# Fitting a helical minibinder to YbeY

How does a small protein cover greasy side chains without stranding the charges beside them? That is the problem posed by this site on the rRNA maturation RNase YbeY from Candidatus Chisholmbacteria, where strands, helices and a long loop mix aromatic and aliphatic residues with acids and bases.

Target sequence, possibly a single domain: MVKIVIRAEARFPVNRDRVRGAVGKVVDEYGVKEAVVNVIVVGKRQMAKLNRQWLGREGATDVLSFPLEDVESRESSQAGFVYPPDLPLMLGDVVVCWPEAIKQAAERNVLVDDEVAMLVEHGLRHLLGEHHD

Starting binder, 75 residues: SRTEKIIKNAKELKKKVKNKEVKKAIDKFIKALKKYPGDKKIAKEGAKYISYNAYKKGEDVGLLVIQILIQILLN

This is the structural model for those sequences.
């Protein structure tokens, strides 16, 4: 079962069911059975900060991904981080910029909820080992 | 050093976290970084350990853990 944690300030009226559907679609495509994914919705200022820190680029972008899992290894014996035997994959974080999603939805003539879902799908594919840039 | 910066950010995260078990996970992360300085794999495993414990306890640590991850992965 895939667990989805969605974090957004009340100013960003994210359709949470649409986001859960988008995550579910991608994890099913990749055959992931048990995972935790965080979806974080931010404004322009926070996204610009992350974009500069992570990619060295100026300004806000639409989506960023921050993976936590090493796809090849579940070993953690050296440092003594003890996990339960049924530890889900902690896939990491997908960060979506709400103002950029609105702008792109308008440019593409689609609903904002659908644009956010597409950005979440794109970001999650990054977490699962694809790279876009 | 990069390890010292990561430890500083982890201590700041600990101040903002309410749940004691998540604070303990952060302490274990800091201890591991001091024992294995510069080991990116151990640092990433520790960041995952913090995120897992925060998830279990409903703590919102997302953006702060991302800052730590950036420092680990770009080193």

Every structure here is computed, and every binding outcome is inferred from those structures without any measurement. Each variant changes the binder and is compared with the reference, the best design up to that point.

## Helix 3 and the target's long loop

What happens if Glu45 to Lys, in helix 3, is paired with Val61 to Pro, in the following loop?

Result: The pair is predicted to diminish binding, and the variant's placement is uncertain. Glu45 rests against the target's Ser76 and Phe81, with a backbone hydrogen bond to Tyr83, while Val61 has no lasting contact. Reversing a charge or stiffening the loop could each be responsible.

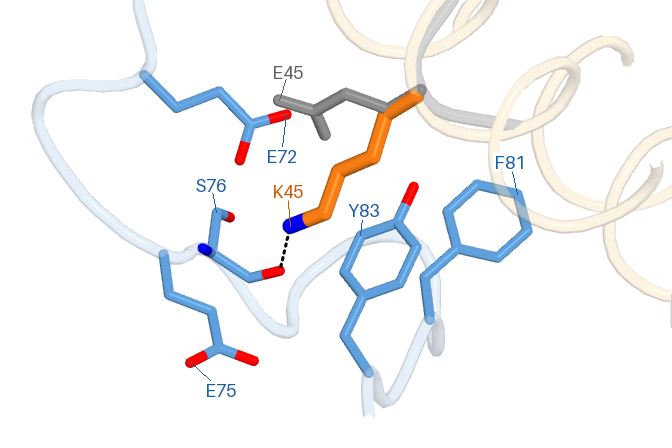
Glu45 to Lys near the target's Glu72, Glu75, Ser76, Phe81 and Tyr83, with the old side chain gray, the new one orange and target residues blue. The close-ups each come from a single predicted structure, whose polar contacts are dashed; some don't hold up in repeat predictions, and the text doesn't count them.

What about Lys44 to Val with Gly46 to Glu, both in helix 3?

Result: These changes are predicted to diminish binding sharply, with no reliable docked arrangement. In the reference, Lys44 lies against the target's Leu68 and Gly46 grazes Phe81. Valine has less reach than lysine, and glutamate may crowd a place where glycine needs almost no room.

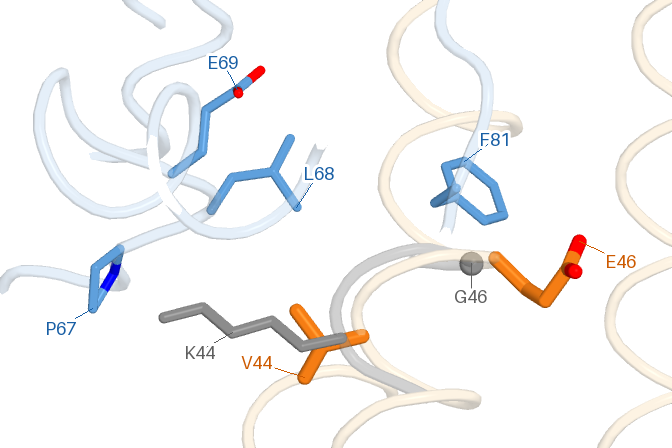
Lys44 to Val and Gly46 to Glu with the target's Pro67, Leu68, Glu69 and Phe81.

How does the binder respond to Phe29 to Leu, Tyr36 to Trp, Lys48 to Met and Gly62 to Thr together?

Result: A large drop in binding is predicted, and the model cannot place the binder confidently. The original Tyr36 hydrogen-bonds to the backbone of the target's Gln78, and Lys48 forms a salt bridge with Glu69. Tryptophan lacks the hydroxyl and methionine the charge. The binder's Phe29 and Gly62 only brush the target, but could matter for folding, so the blame remains shared.

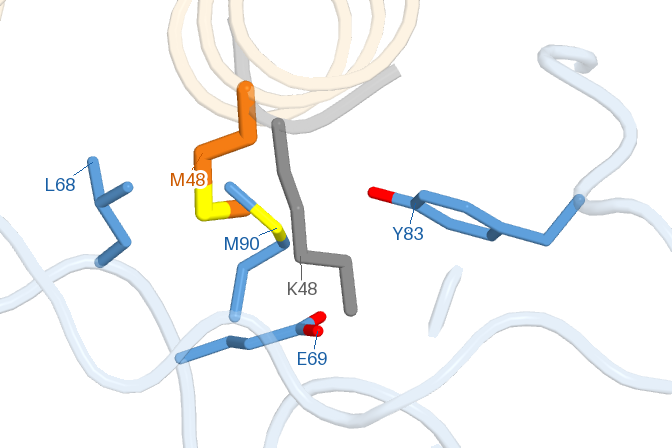
Lys48 to Met among the target's Leu68, Glu69, Tyr83 and Met90.

## Helix 4 and the strand surface

What follows from Leu63 to Ala and Leu73 to Val, toward opposite ends of helix 4?

Result: This variant is predicted to diminish binding greatly, though its position on the target is doubtful. Leu63 sits against the target's Ile40, Val42 and Gln46, and Leu73 against Trp54. Shortening both side chains plausibly leaves too little nonpolar surface to seat the helix.

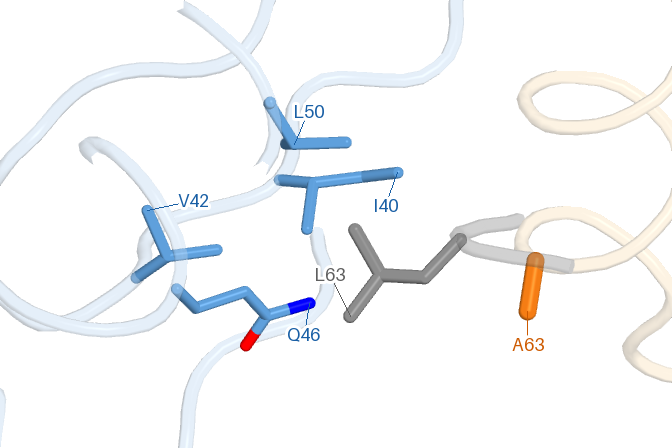
Leu63 to Ala beside the target's Ile40, Val42, Gln46 and Leu50.

And Ser51 to Glu, in helix 3, with Leu63 to Ile?

Result: Together they are predicted to boost binding, and both enter the reference. Ser51 hardly reaches the target, whereas Glu51 hydrogen-bonds to its Asn38 and leans on Leu68, despite the like charge of Asp93 nearby. Ile63 keeps leucine's bulk but trades the target's Ile40 for Leu50. The added hydrogen bond or the reshaped packing may explain the gain.

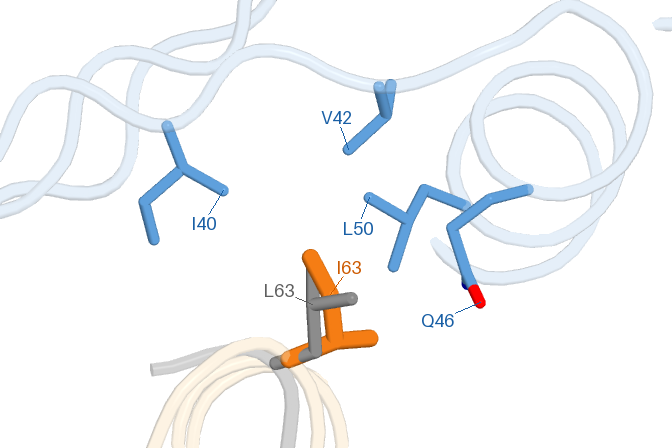
Leu63 to Ile beside the target's Ile40, Val42, Gln46 and Leu50.

What do Lys48 to Gly and the loop change Asp60 to Val do?

Result: They are predicted to diminish binding. Gly48 gives up lysine's salt bridge to the target's Glu69 and its contact with Met90, and scarcely reaches Leu68. Val60 still touches the target's Arg7 but cannot pair with its charge. Glycine also tends to loosen a helix, which may add to the cost.

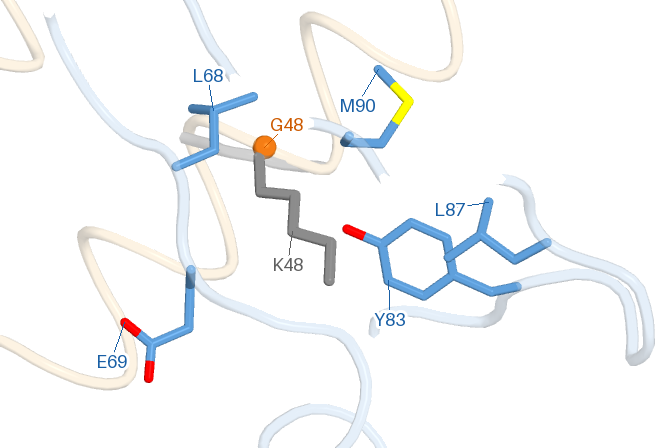
Lys48 to Gly with the target's Leu68, Glu69, Tyr83, Leu87 and Met90.

Suppose we make Glu51 to Phe and Leu73 to Phe?

Result: The two rings are predicted to diminish binding substantially. Phe51 lies against the target's Asn38, Leu68 and Met90, but the hydrogen bond to Asn38 is gone. Phe73 meets Trp54, as leucine does. Nearby, the binder's Lys44 loses Leu68 and Lys48 loses Met90, suggesting that added bulk displaces neighboring contacts.

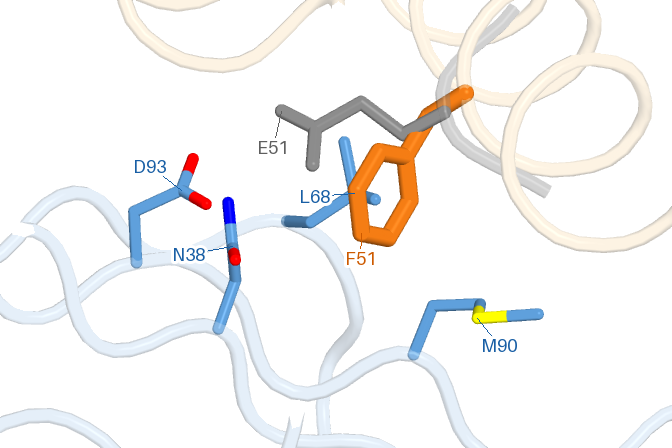
Glu51 to Phe with the target's Asn38, Leu68, Met90 and Asp93.

What comes of combining Lys28 to Leu, Asp60 to Asn, Gln67 to Glu and Leu69 to Arg?

Result: The combination is predicted to boost binding, so all four changes carry forward. Arg69 keeps leucine's contact with the target's Leu68, adds hydrogen bonds to the backbone of Phe66 and Pro67, and pairs with Asp93. Glu67 turns a glancing contact into a salt bridge with the target's Lys49, and Leu28 settles onto Gly80 and Phe81. Asn60 gives up the salt bridge to Arg7, while the binder's Lys44 takes over from Lys48 as partner to the target's Glu69. Better charge matching is a plausible reason, but no change is isolated.

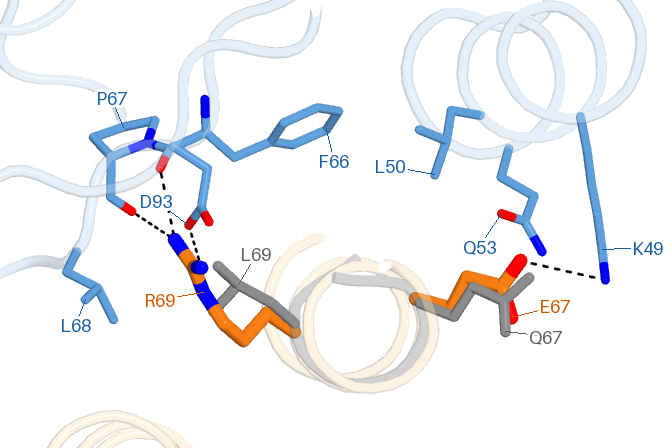
Leu69 to Arg and Gln67 to Glu with the target's Lys49, Leu50, Gln53, Phe66, Pro67, Leu68 and Asp93.

## The rim and the polar contacts

Where do Tyr55 to Phe, in helix 3, and Gly58 to Ala, in the next loop, leave us?

Result: Predicted binding is essentially unchanged, and the reference stays. Phe55 covers the target's Lys3, Val5 and Val36 just as tyrosine does, and Ala58, like glycine, only skims Arg7. The ring at binder position 55 seems to matter more than its hydroxyl.

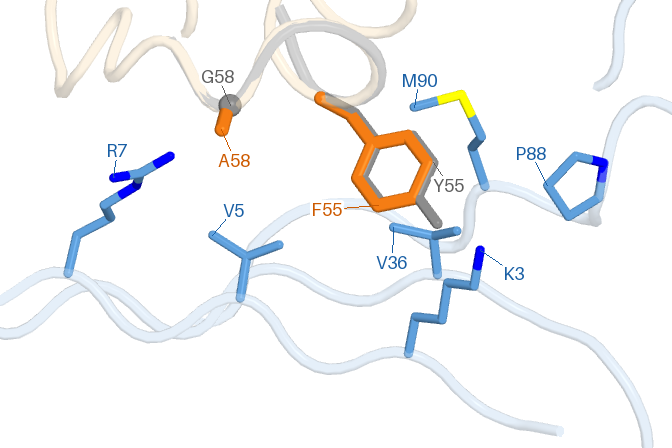
Tyr55 to Phe and Gly58 to Ala with the target's Lys3, Val5, Arg7, Val36, Pro88 and Met90.

How do Leu28 to Ile and Arg69 to Lys compare with the reference?

Result: Though chemically conservative, they are predicted to diminish binding markedly. Ile28 keeps the target's Phe81 but loses Gly80. Lys69 retains the backbone hydrogen bonds and the Asp93 salt bridge, and also lies against Phe66. These contacts do not explain so large a loss.

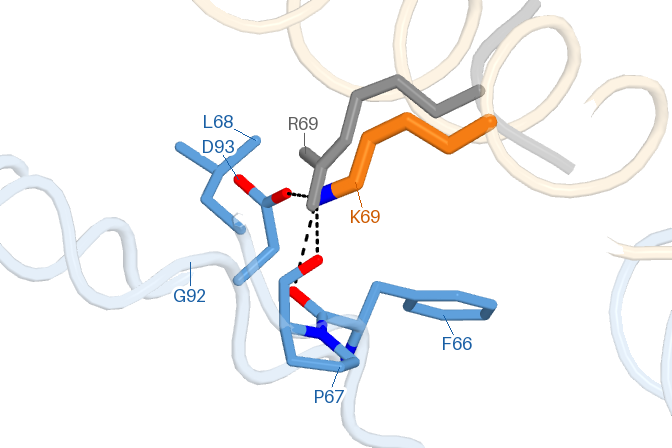
Arg69 to Lys with the target's Phe66, Pro67, Leu68, Gly92 and Asp93.

What is the effect of Ile42 to Leu, Lys48 to Leu, Glu67 to Asp and Leu74 to Ser?

Result: This set is predicted to diminish binding. Leu42 sits more firmly on the target's Ala79 and Phe81, Leu48 extends its packing to Val71, Tyr83 and Met90, and Asp67 still pairs with Lys49. However, Ser74 lets go of the target's Trp54, and the binder's Lys44 loses its salt bridge to Glu69. Those losses may outweigh the extra nonpolar contact.

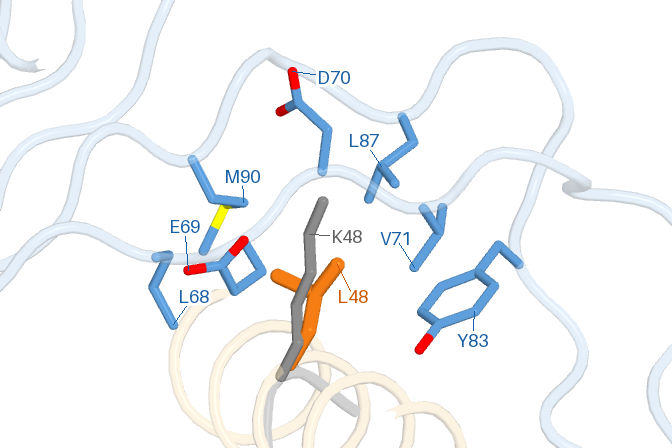
Lys48 to Leu with the target's Leu68, Glu69, Asp70, Val71, Tyr83, Leu87 and Met90.

What if helix 3 receives Ile42 to Lys and Glu45 to Gln?

Result: Expect these changes to diminish binding considerably. Lys42, like isoleucine, makes only faint contact. Gln45 keeps the backbone hydrogen bond to the target's Tyr83 but loses Val71. The binder's Lys44 switches from Glu69 to Asp70, and Lys48 picks up Glu69. These modest shifts hardly account for the drop, although added positive charge on a lysine-rich helix might contribute.

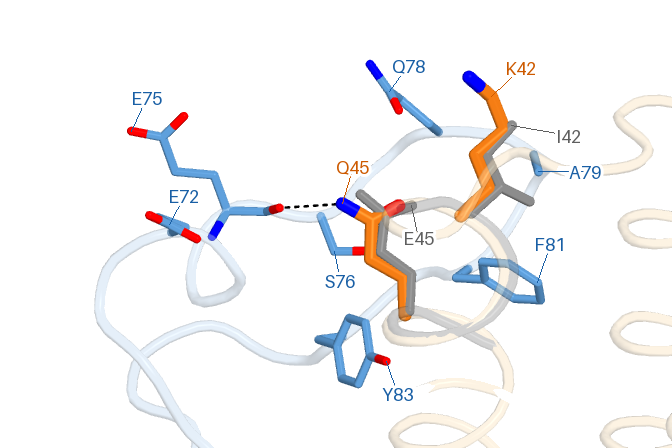
Glu45 to Gln and Ile42 to Lys with the target's Glu72, Glu75, Ser76, Gln78, Ala79, Phe81 and Tyr83.

What about Tyr49 to Ile with Glu51 to Met, on the same helix?

Result: The prediction is that they diminish binding. Ile49 still touches the target's Phe81 and Tyr83, but loses tyrosine's contact with Val82 and the backbone hydrogen bond to Tyr83. Met51 keeps Leu68 without bonding to Asn38. Both nonpolar replacements for Glu51 forfeit that bond, hinting at its value, though neither comes alone.

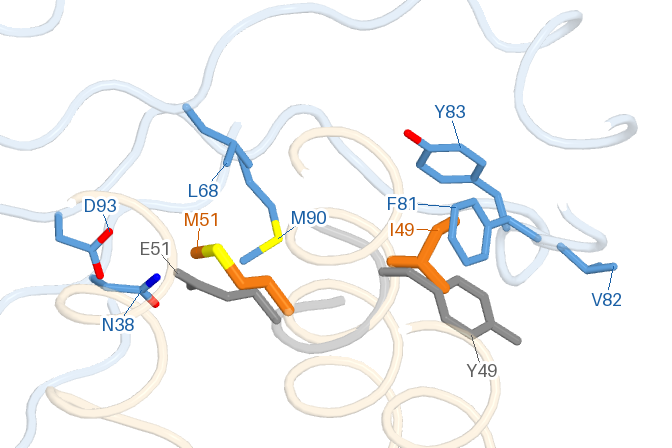
Glu51 to Met and Tyr49 to Ile with the target's Asn38, Leu68, Phe81, Val82, Tyr83, Met90 and Asp93.

## The binder's connecting loop and the helices beside it

How does the design fare with Glu59 to Ile, in the loop, and Leu73 to Met, in helix 4?

Result: These changes are predicted to boost binding and join the reference. Ile59 loses a backbone hydrogen bond to the target's Arg7 and only brushes Val5, but the binder's Asn60 gains a hydrogen bond to the Val5 backbone. The binder's Lys48 also bonds to the backbone of Glu69, and Tyr55 reaches Pro88. Met73 stays on the target's Trp54. The benefit may come from a reseated loop or from methionine's flexible fit against the ring.

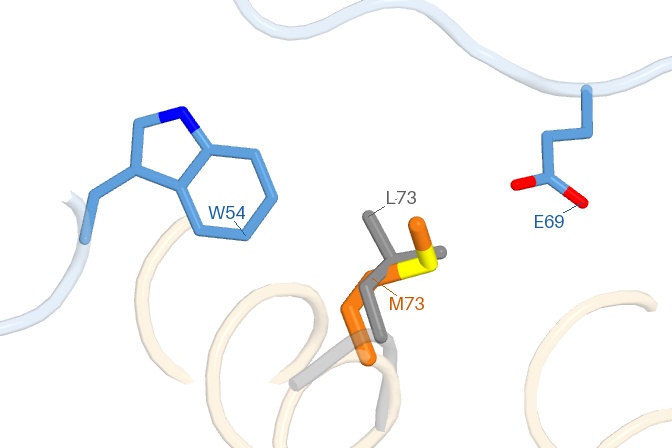
Leu73 to Met with the target's Trp54 and Glu69.

What follows from Tyr36 to Lys with Ile63 to Pro?

Result: The pair is predicted to diminish binding severely, with no trustworthy placement. In the reference, Tyr36 holds the target's Gln78 and Ala79, and Ile63 nestles among Ile40, Val42, Gln46, Leu50 and Val95. Lysine removes the aromatic ring, while proline offers less reach and could distort helix 4.

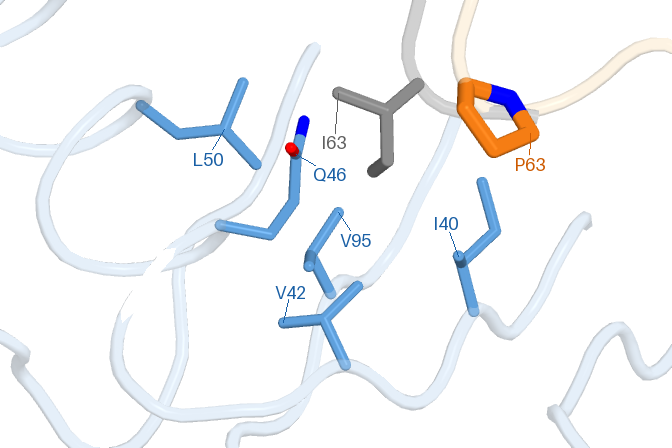
Ile63 to Pro among the target's Ile40, Val42, Gln46, Leu50 and Val95.

And what do Tyr52 to Phe and Asn60 to Glu bring?

Result: They are predicted to diminish binding by a wide margin. Phe52 preserves the packing on the target's Tyr83, Pro84, Leu87 and Met90. Glu60 makes no persistent contact, whereas Asn60 hydrogen-bonds to the backbone of Val5 and Val39 and, through its own backbone, to Arg7. The binder's Lys48 also loses Glu69, Val71 and Met90. Position 60 is the likelier cause, since glutamate is longer and its side chain cannot donate hydrogen bonds.

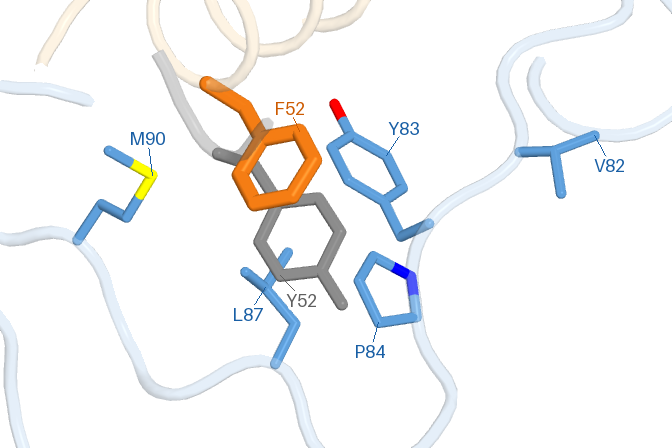
Tyr52 to Phe with the target's Val82, Tyr83, Pro84, Leu87 and Met90.

## What this surface asks of a binder

The overall best design carries Lys28 to Leu, Ser51 to Glu, Glu59 to Ile, Asp60 to Asn, Leu63 to Ile, Gln67 to Glu, Leu69 to Arg and Leu73 to Met. It is predicted to bind far better than the start, with a confidently modelled interface.

Final sequence: SRTEKIIKNAKELKKKVKNKEVKKAIDLFIKALKKYPGDKKIAKEGAKYIEYNAYKKGINVGILVIEIRIQIMLN

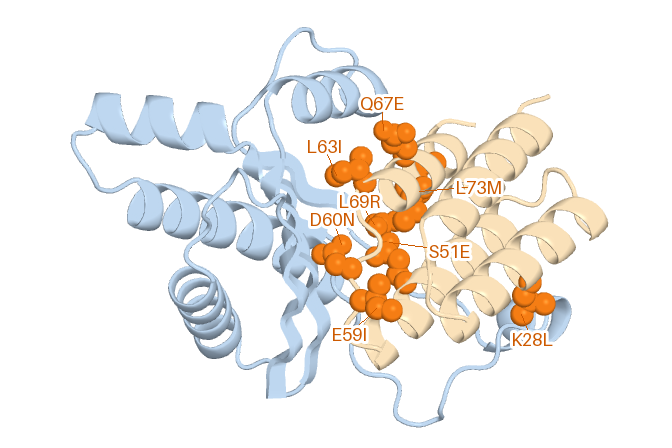
The whole final complex, with the target pale blue, the binder pale orange and side chains that differ from the start as orange spheres.

Because the changes come in groups, preferences at single positions remain inferences. Along the target's long loop, the predictions favor the binder's Leu28 against Phe81, Tyr36 at Gln78, and aromatic rings at 49 and 52 around Tyr83. Binder position 55 accepts tyrosine or phenylalanine. On helix 4, they favor Ile63 in the patch around the target's Val42, and nonpolar side chains at 70, 73 and 74 against Trp54.

The favored polar residues have specific partners on the target: Lys44 and Lys48 meet Glu69, Glu51 meets Asn38, Asn60 meets the strand backbone, Glu67 meets Lys49, and Arg69 meets Asp93 and the loop backbone. The predictions also favor keeping the binder's Glu45.

They argue against shrinking the nonpolar anchors, putting proline at binder position 63, or trading the polar residues at 48 and 51 for extra grease. Even similar side chains deserve caution at binder positions 28 and 69, where the models favor leucine and arginine over isoleucine and lysine.